The target was an L,D-transpeptidase from unclassified Elusimicrobiota, possibly just one domain of it: MSASLSTWLRRLDRRVPWPALLAAGVFVLLGLRALETHLRARTAAAGPGFAAAAAAQDDLDVEIAERRSLKNLVAVNLDRAKRDAASLSRSRRVLFEGGLALSEEKRLLEKQWEIMTTWVLVDPTADRVQIMHGDQIDQILPLKGARERAVGGDRRALPARAVIVSKERFAHPERGKSEESDGRLDWDPPQVGTSSRARALGEYVLFTHEGLIIHGPPLDKKEHEAYAHLCLTLPLAVARKLYTRTFIGTTVVVKPASGAAPAAP

The starting binder was a nanobody, numbered here sequentially rather than by an antibody scheme: QVQLVESGGGLVQPGGSLRLSCAASGFTFSKYDMNWYRQVPGQGLEWVTSIFDDGYASYADSVKGRFTVSRDNPKSTVSLQMNSLKPEDTGVYYCMAEDVDDPDDKHWGQGTQVTVSS

Folding the sequences together gives this model.
Amino acid sequence: MSASLSTWLRRLDRRVPWPALLAAGVFVLLGLRALETHLRARTAAAGPGFAAAAAAQDDLDVEIAERRSLKNLVAVNLDRAKRDAASLSRSRRVLFEGGLALSEEKRLLEKQWEIMTTWVLVDPTADRVQIMHGDQIDQILPLKGARERAVGGDRRALPARAVIVSKERFAHPERGKSEESDGRLDWDPPQVGTSSRARALGEYVLFTHEGLIIHGPPLDKKEHEAYAHLCLTLPLAVARKLYTRTFIGTTVVVKPASGAAPAAP
Amino acid sequence: QVQLVESGGGLVQPGGSLRLSCAASGFTFSKYDMNWYRQVPGQGLEWVTSIFDDGYASYADSVKGRFTVSRDNPKSTVSLQMNSLKPEDTGVYYCMAEDVDDPDDKHWGQGTQVTVSS
Repeated sequence: MSASLSTWLRRLDRRVPWPALLAAGVFVLLGLRALETHLRARTAAAGPGFAAAAAAQDDLDVEIAERRSLKNLVAVNLDRAKRDAASLSRSRRVLFEGGLALSEEKRLLEKQWEIMTTWVLVDPTADRVQIMHGDQIDQILPLKGARERAVGGDRRALPARAVIVSKERFAHPERGKSEESDGRLDWDPPQVGTSSRARALGEYVLFTHEGLIIHGPPLDKKEHEAYAHLCLTLPLAVARKLYTRTFIGTTVVVKPASGAAPAAP
Repeated sequence: QVQLVESGGGLVQPGGSLRLSCAASGFTFSKYDMNWYRQVPGQGLEWVTSIFDDGYASYADSVKGRFTVSRDNPKSTVSLQMNSLKPEDTGVYYCMAEDVDDPDDKHWGQGTQVTVSS
């Protein structure tokens, strides 16, 4: 029978006062409560500062989004401007090249028009030569000092119409030097057909289908008179102008003495 | 730079006189034939007169006896004396220089206005 055990247990219960254990537990609970209250107060005191920082971050996020939107708009506009500039540059180059081609075509057509419309009117009674473009007078040249000749005997009238088939300029032989070849200086003297006739016909010579030779002053009158031909001899300046203003195929029309206007060819 | 400058145009009464001048620069004046052309409103260019490099002159029928062209090679100028002016002479007068050896080498002035009216 353990009666001493139950007594001893009651003494143990008195030696370790269970009220002190309760007091210790209450003190720990109060300390934990105080710590919780302190931590909650600190959290509550930090709340306004955290809200202000969060609002500032939201404002920055909005500003960043606005700046990105503006940057993207500028980038799109810049890219479009670059494409438009490149397109314009290509168009400008095409127009420039087209303009060069049109300018050359215009030049060739103007030259063709000049060739097709140029003709010469000789008016012996008015003592003049007219360079014509269609119905328009381009220039009047004096015929004074000009000679009509059938050199070599038979008298012939000027043809009413003559067509230029050849043009020869018997320029200064010294100036007509050919290029040096194989250490030699090659020079070709002026030619009329198969013979040298520069002294007979002068510098500027127009040959016609009808046998009329229109030329400037001969260099040697004896050679001129020894060469049988039908000619119209002109002053040097007139012969030069006629030579430079006319073409192979240009028609020369001799005006009748009755004053009737000749037709354009 | 080649340049032709006409001067001396203006308003004149019928029967009056004008003297046109063309000052040339940028080329050898003595190697050029000098020409005067005019443009009448509603018409093309009309040749008026030419003076060759040697000083020989020629004139259109409509102006012969009334107009006199002259050149001054040292001064590089050509002049057109217009006398007994008629209303038909009204137009823009152009000076043109043409190379004696190259007819494609032509130079034009800007023109000067001549008006003949009462």

The site on the target combined helical residues (K111, E114, I115, A237, R240, K241, T244, R245), strand residues (R128, Q136 through P142, R169) and F247 in a loop. Each step was compared with the baseline, meaning the best design up to that point. All structures and outcomes here were computed by a prediction model, and real binding may differ.

The first step was N35R in the nanobody's CDR1, where the asparagine only grazed the target's Q139. Predicted binding was reduced, and the variant could not be placed on the target with confidence. A long, positive side chain probably fitted poorly so near the target's K241 and R245.

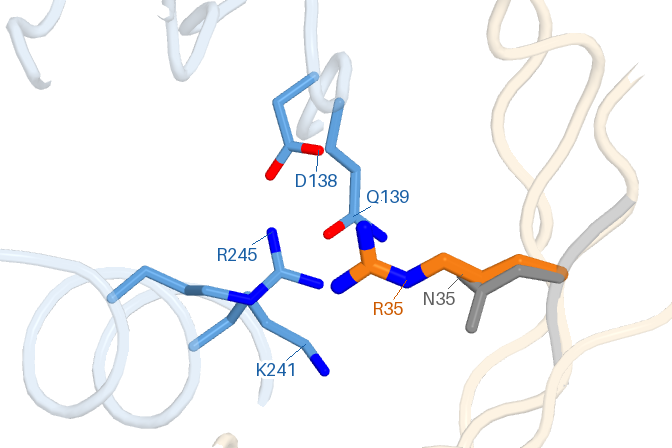
N35R laid onto the earlier pose, with the old side chain in gray, the new one in orange, and target residues D138, Q139, K241 and R245 in blue. The close-ups each come from a single predicted structure, whose polar contacts are dashed; only those that persist from model to model count as bonds in the text.

Next came E98R in CDR3, replacing a glutamate that formed salt bridges with the target's K241 and R245. The substitution was predicted to be harmful. No reliable pose emerged, plausibly because reversing the charge turned attraction into repulsion.

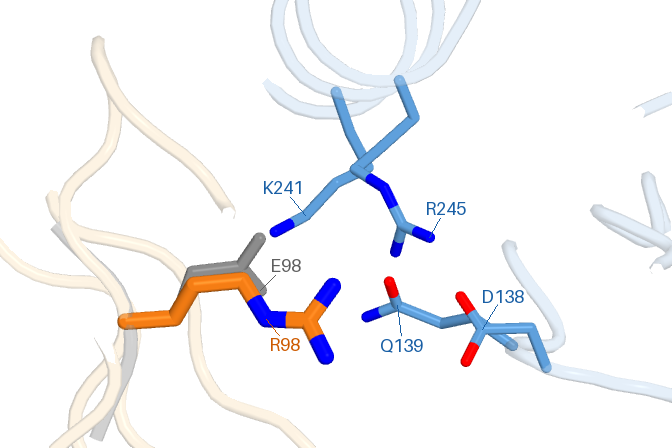
E98R with target residues D138, Q139, K241 and R245.

D101Y, also in CDR3, replaced an aspartate paired with the target's R169. This was predicted to be deleterious, and the binding geometry became uncertain. Tyrosine can hydrogen-bond but normally carries no charge, so losing the salt bridge was the likely cost.

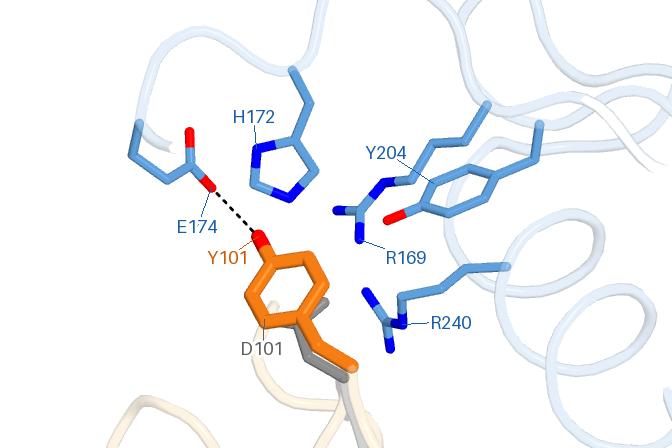
D101Y with target residues including R169, Y204 and R240.

The following step was D54E+D104F. In CDR2, D54 had only brushed the target's A237. In CDR3, D104 formed a salt bridge with the target's K111 but also sat near the like-charged E114. Predicted binding was improved, and both substitutions entered the baseline.

The longer E54 reached R240 to form a salt bridge, F104 packed against K111, E114 and F247, and the nanobody's K106 gained a salt bridge with E114. Lysine and glutamate have greasy stems beneath their charged tips, so an aromatic ring may have suited this patch while also removing a repulsion. Since the substitutions came together, neither could take the credit alone.

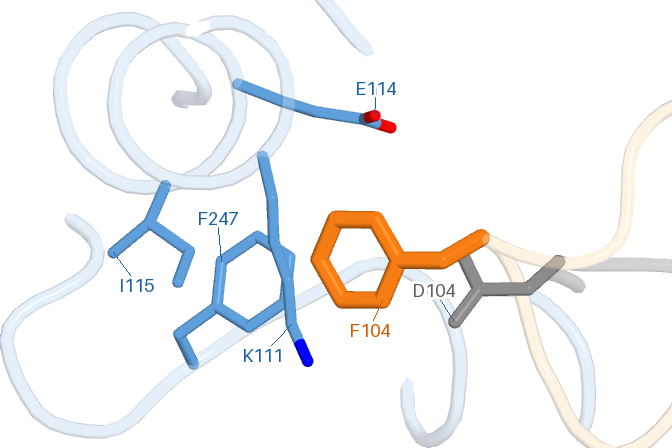
D104F with target residues K111, E114, I115 and F247.

N35Q+F52Q changed the light contact with Q139 and a CDR2 phenylalanine that lay against the target's L141, A237 and K241. The pair was predicted to be damaging. The model found no convincing arrangement for the complex. Loss of hydrophobic packing at position 52 was a reasonable suspect, though N35Q may have contributed.

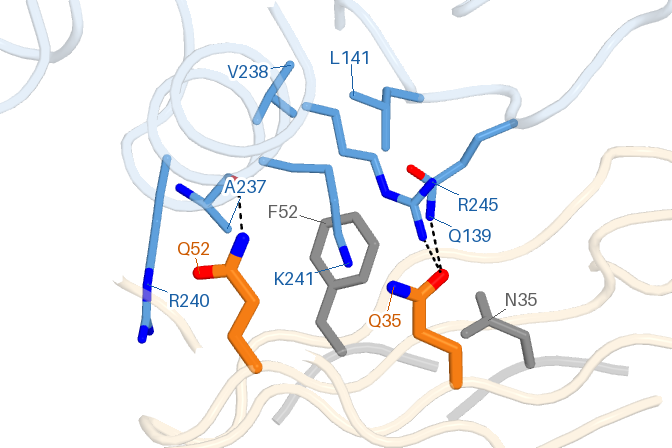
F52Q+N35Q with target residues including Q139, L141, A237 and K241.

In CDR1, D33Q replaced an aspartate that formed salt bridges with the target's R240 and K241. Predicted binding was reduced. Q33 hydrogen-bonded to Q139 and K241, while the nanobody's framework residue Y37 lost its hydrogen bond to the backbone of the target's D138. A neutral amide apparently could not match a well-placed carboxylate between these basic residues.

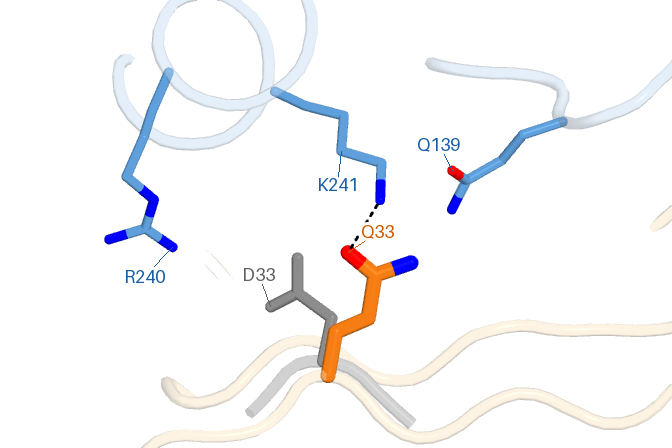
D33Q with target residues Q139, R240 and K241.

D33H+F104L altered that same aspartate along with the ring resting on K111, E114 and F247. The combination was predicted to be severely deleterious and left no trustworthy pose. It removed both a negative charge and an aromatic surface, and this step could not separate their effects.

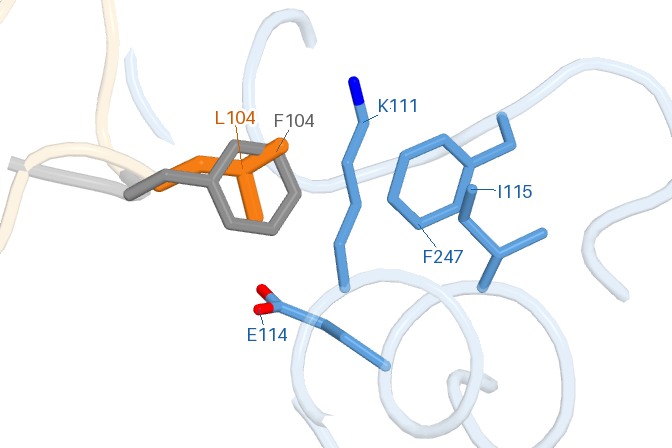
F104L with target residues K111, E114, I115 and F247.

Then came D99H, at a CDR3 position with no consistent target contact. It was predicted to be strongly beneficial and was carried forward. H99 made no consistent contact either, and Y37 lost its hydrogen bond to the D138 backbone, so the contacts did not explain the gain. Removing a charge from this very acidic loop may have changed its preferred shape, but that was only a guess.

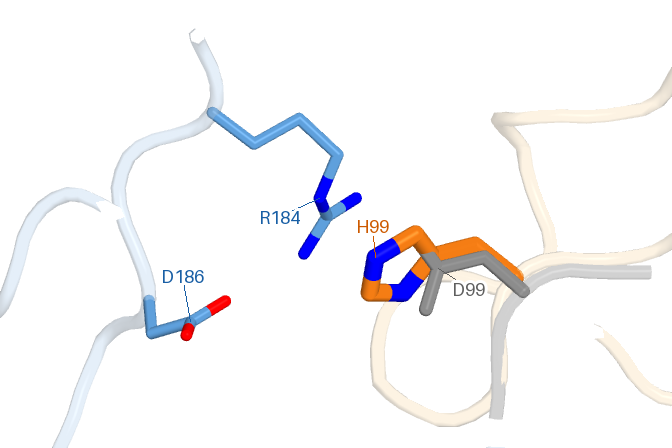
D99H with target residues R184 and D186.

F52D put an aspartate in place of the ring that now packed against the target's Q139, L141, A237 and K241. Predicted binding was sharply reduced, with no dependable placement of the nanobody. Despite the basic residues nearby, a small charged group was probably a poor cover for the nonpolar L141 and A237.

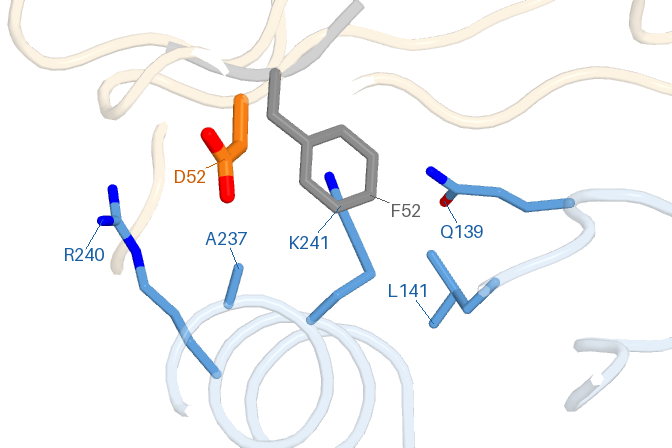
F52D with target residues Q139, L141, A237, R240 and K241.

F104L was then tried alone, on a baseline where the phenylalanine touched the target's K111, E114, I115 and F247. It was predicted to be very harmful. Leucine kept only the packing against K111. Hydrophobicity alone therefore seemed insufficient, and the ring's reach and flat face were probably needed to span the patch. This substitution could also have accounted for much of the loss with D33H+F104L.

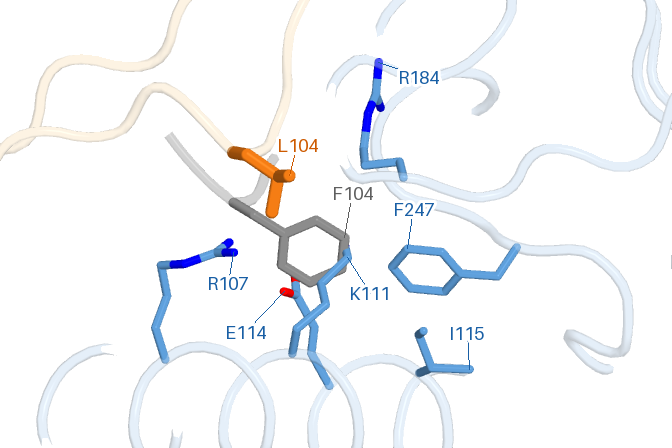
F104L with target residues including K111, E114, I115 and F247.

D102Y changed another CDR3 aspartate that had no steady partner on the target. The prediction was that it would be highly damaging. Y102 found no partner either, but the nanobody's F104 lost its packing against E114 and F247. This suggested an indirect effect, in which a changed loop conformation drew the ring off its patch.

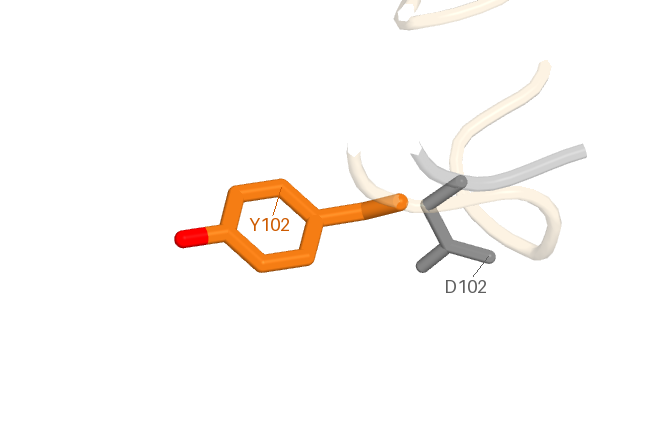
D102Y, with the old binder laid onto the new pose and no target residue close enough to be drawn.

In D33E+D105I, the aspartate bridging the target's R240 and K241 was lengthened, and a CDR3 aspartate with no lasting target contact became isoleucine. Together they were predicted to be deleterious. E33 kept the salt bridge with K241 and hydrogen-bonded to Q139, but no longer paired with R240, while I105 made no lasting contact.

Elsewhere in CDR3, P103 gained packing against the target's R245, but V100 lost its backbone hydrogen bond to R240 and D101 lost its salt bridge with R169. The extra length at position 33, a shift in the loop caused by I105, or both could have been responsible.

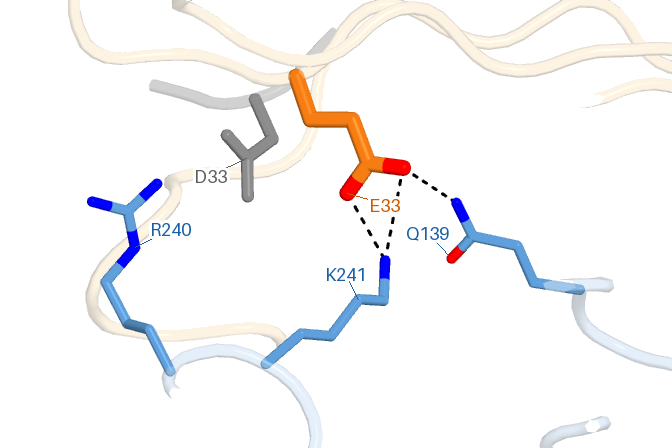
D33E with target residues Q139, R240 and K241.

D53S, in CDR2, replaced an aspartate that formed a salt bridge with the target's R240. The change was predicted to be advantageous and joined the baseline. S53 made only marginal contact with R240, so no new interaction accounted for the result. With the nanobody's D33 and E54 already engaging that arginine, D53 may have been redundant, and removing it may have eased repulsion among the neighboring acids.

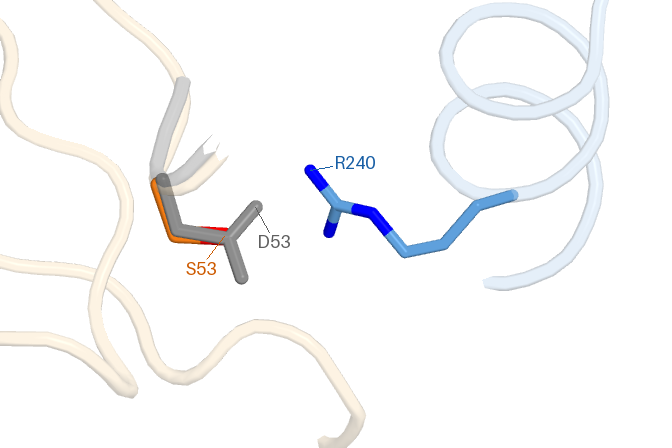
D53S with target residue R240, the old binder laid onto the new pose.

F27V swapped a CDR1 phenylalanine with no regular target contact for a smaller hydrophobic residue. Predicted binding was essentially unchanged, and the baseline kept F27. Valine made no regular contact either, consistent with a position outside the interface.

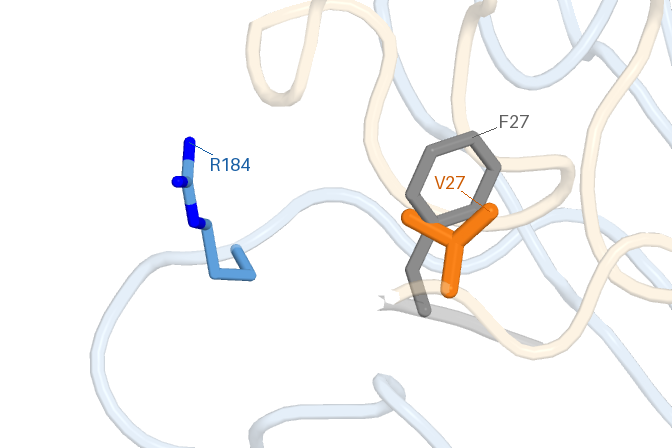
F27V with target residue R184.

F52E placed a glutamate where the ring lay against the target's Q139, L141, A237 and K241. Predicted binding was greatly reduced. E52 touched A237 and formed a salt bridge with R240, but the rest of the ring's packing was gone. The nanobody's E54 also lost its own salt bridge with R240, and S58 lost its hydrogen bond to the backbone of the target's I140. The new charge seemed merely to displace an existing partner of R240 while giving up hydrophobic contact, which fitted the poor results with aspartate and glutamine here.

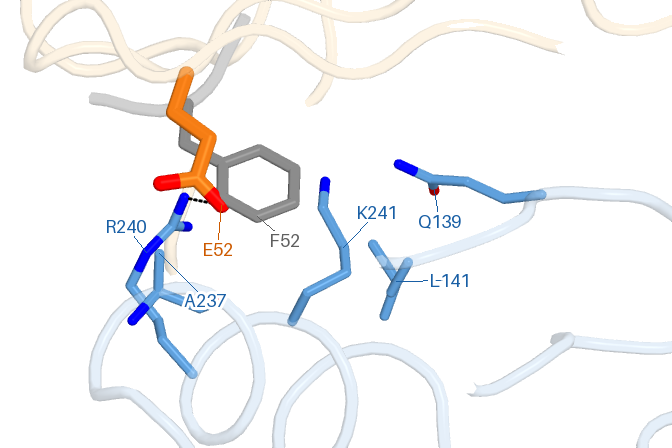
F52E with target residues Q139, L141, A237, R240 and K241.

The best design overall carried D53S+D54E+D99H+D104F, with a confidently modelled interface and predicted binding far better than at the start: QVQLVESGGGLVQPGGSLRLSCAASGFTFSKYDMNWYRQVPGQGLEWVTSIFSEGYASYADSVKGRFTVSRDNPKSTVSLQMNSLKPEDTGVYYCMAEHVDDPFDKHWGQGTQVTVSS

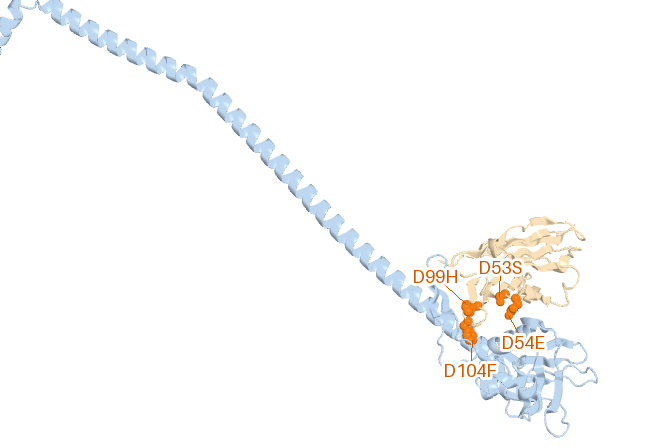
The whole final complex, with the target in pale blue, the binder in pale orange and the side chains that differ from the start as orange spheres.

The predictions favored a binder with well-placed acids facing the target's basic residues: D33 against R240 and K241, E98 against K241 and R245, and D101 against R169. E54 also paired with R240, and K106 with the target's E114. They equally favored aromatic rings at position 52, over L141 and A237, and at position 104, across K111, E114, I115 and F247. The nanobody's Y37, W47, S50, Y56 and S58 lined the target strand from D138 to P142, and D61 paired with R128, although none of these was varied.

The changes to avoid, going by the predictions, were removing the charge at 33, 98 or 101, arginine at 35, polar or acidic side chains at 52, leucine at 104 and tyrosine at 102. More negative charge was not always better, since serine at 53 and histidine at 99 were both preferred to aspartate. CDR3 positions with no direct contact also mattered, possibly by shaping the loop that presented F104.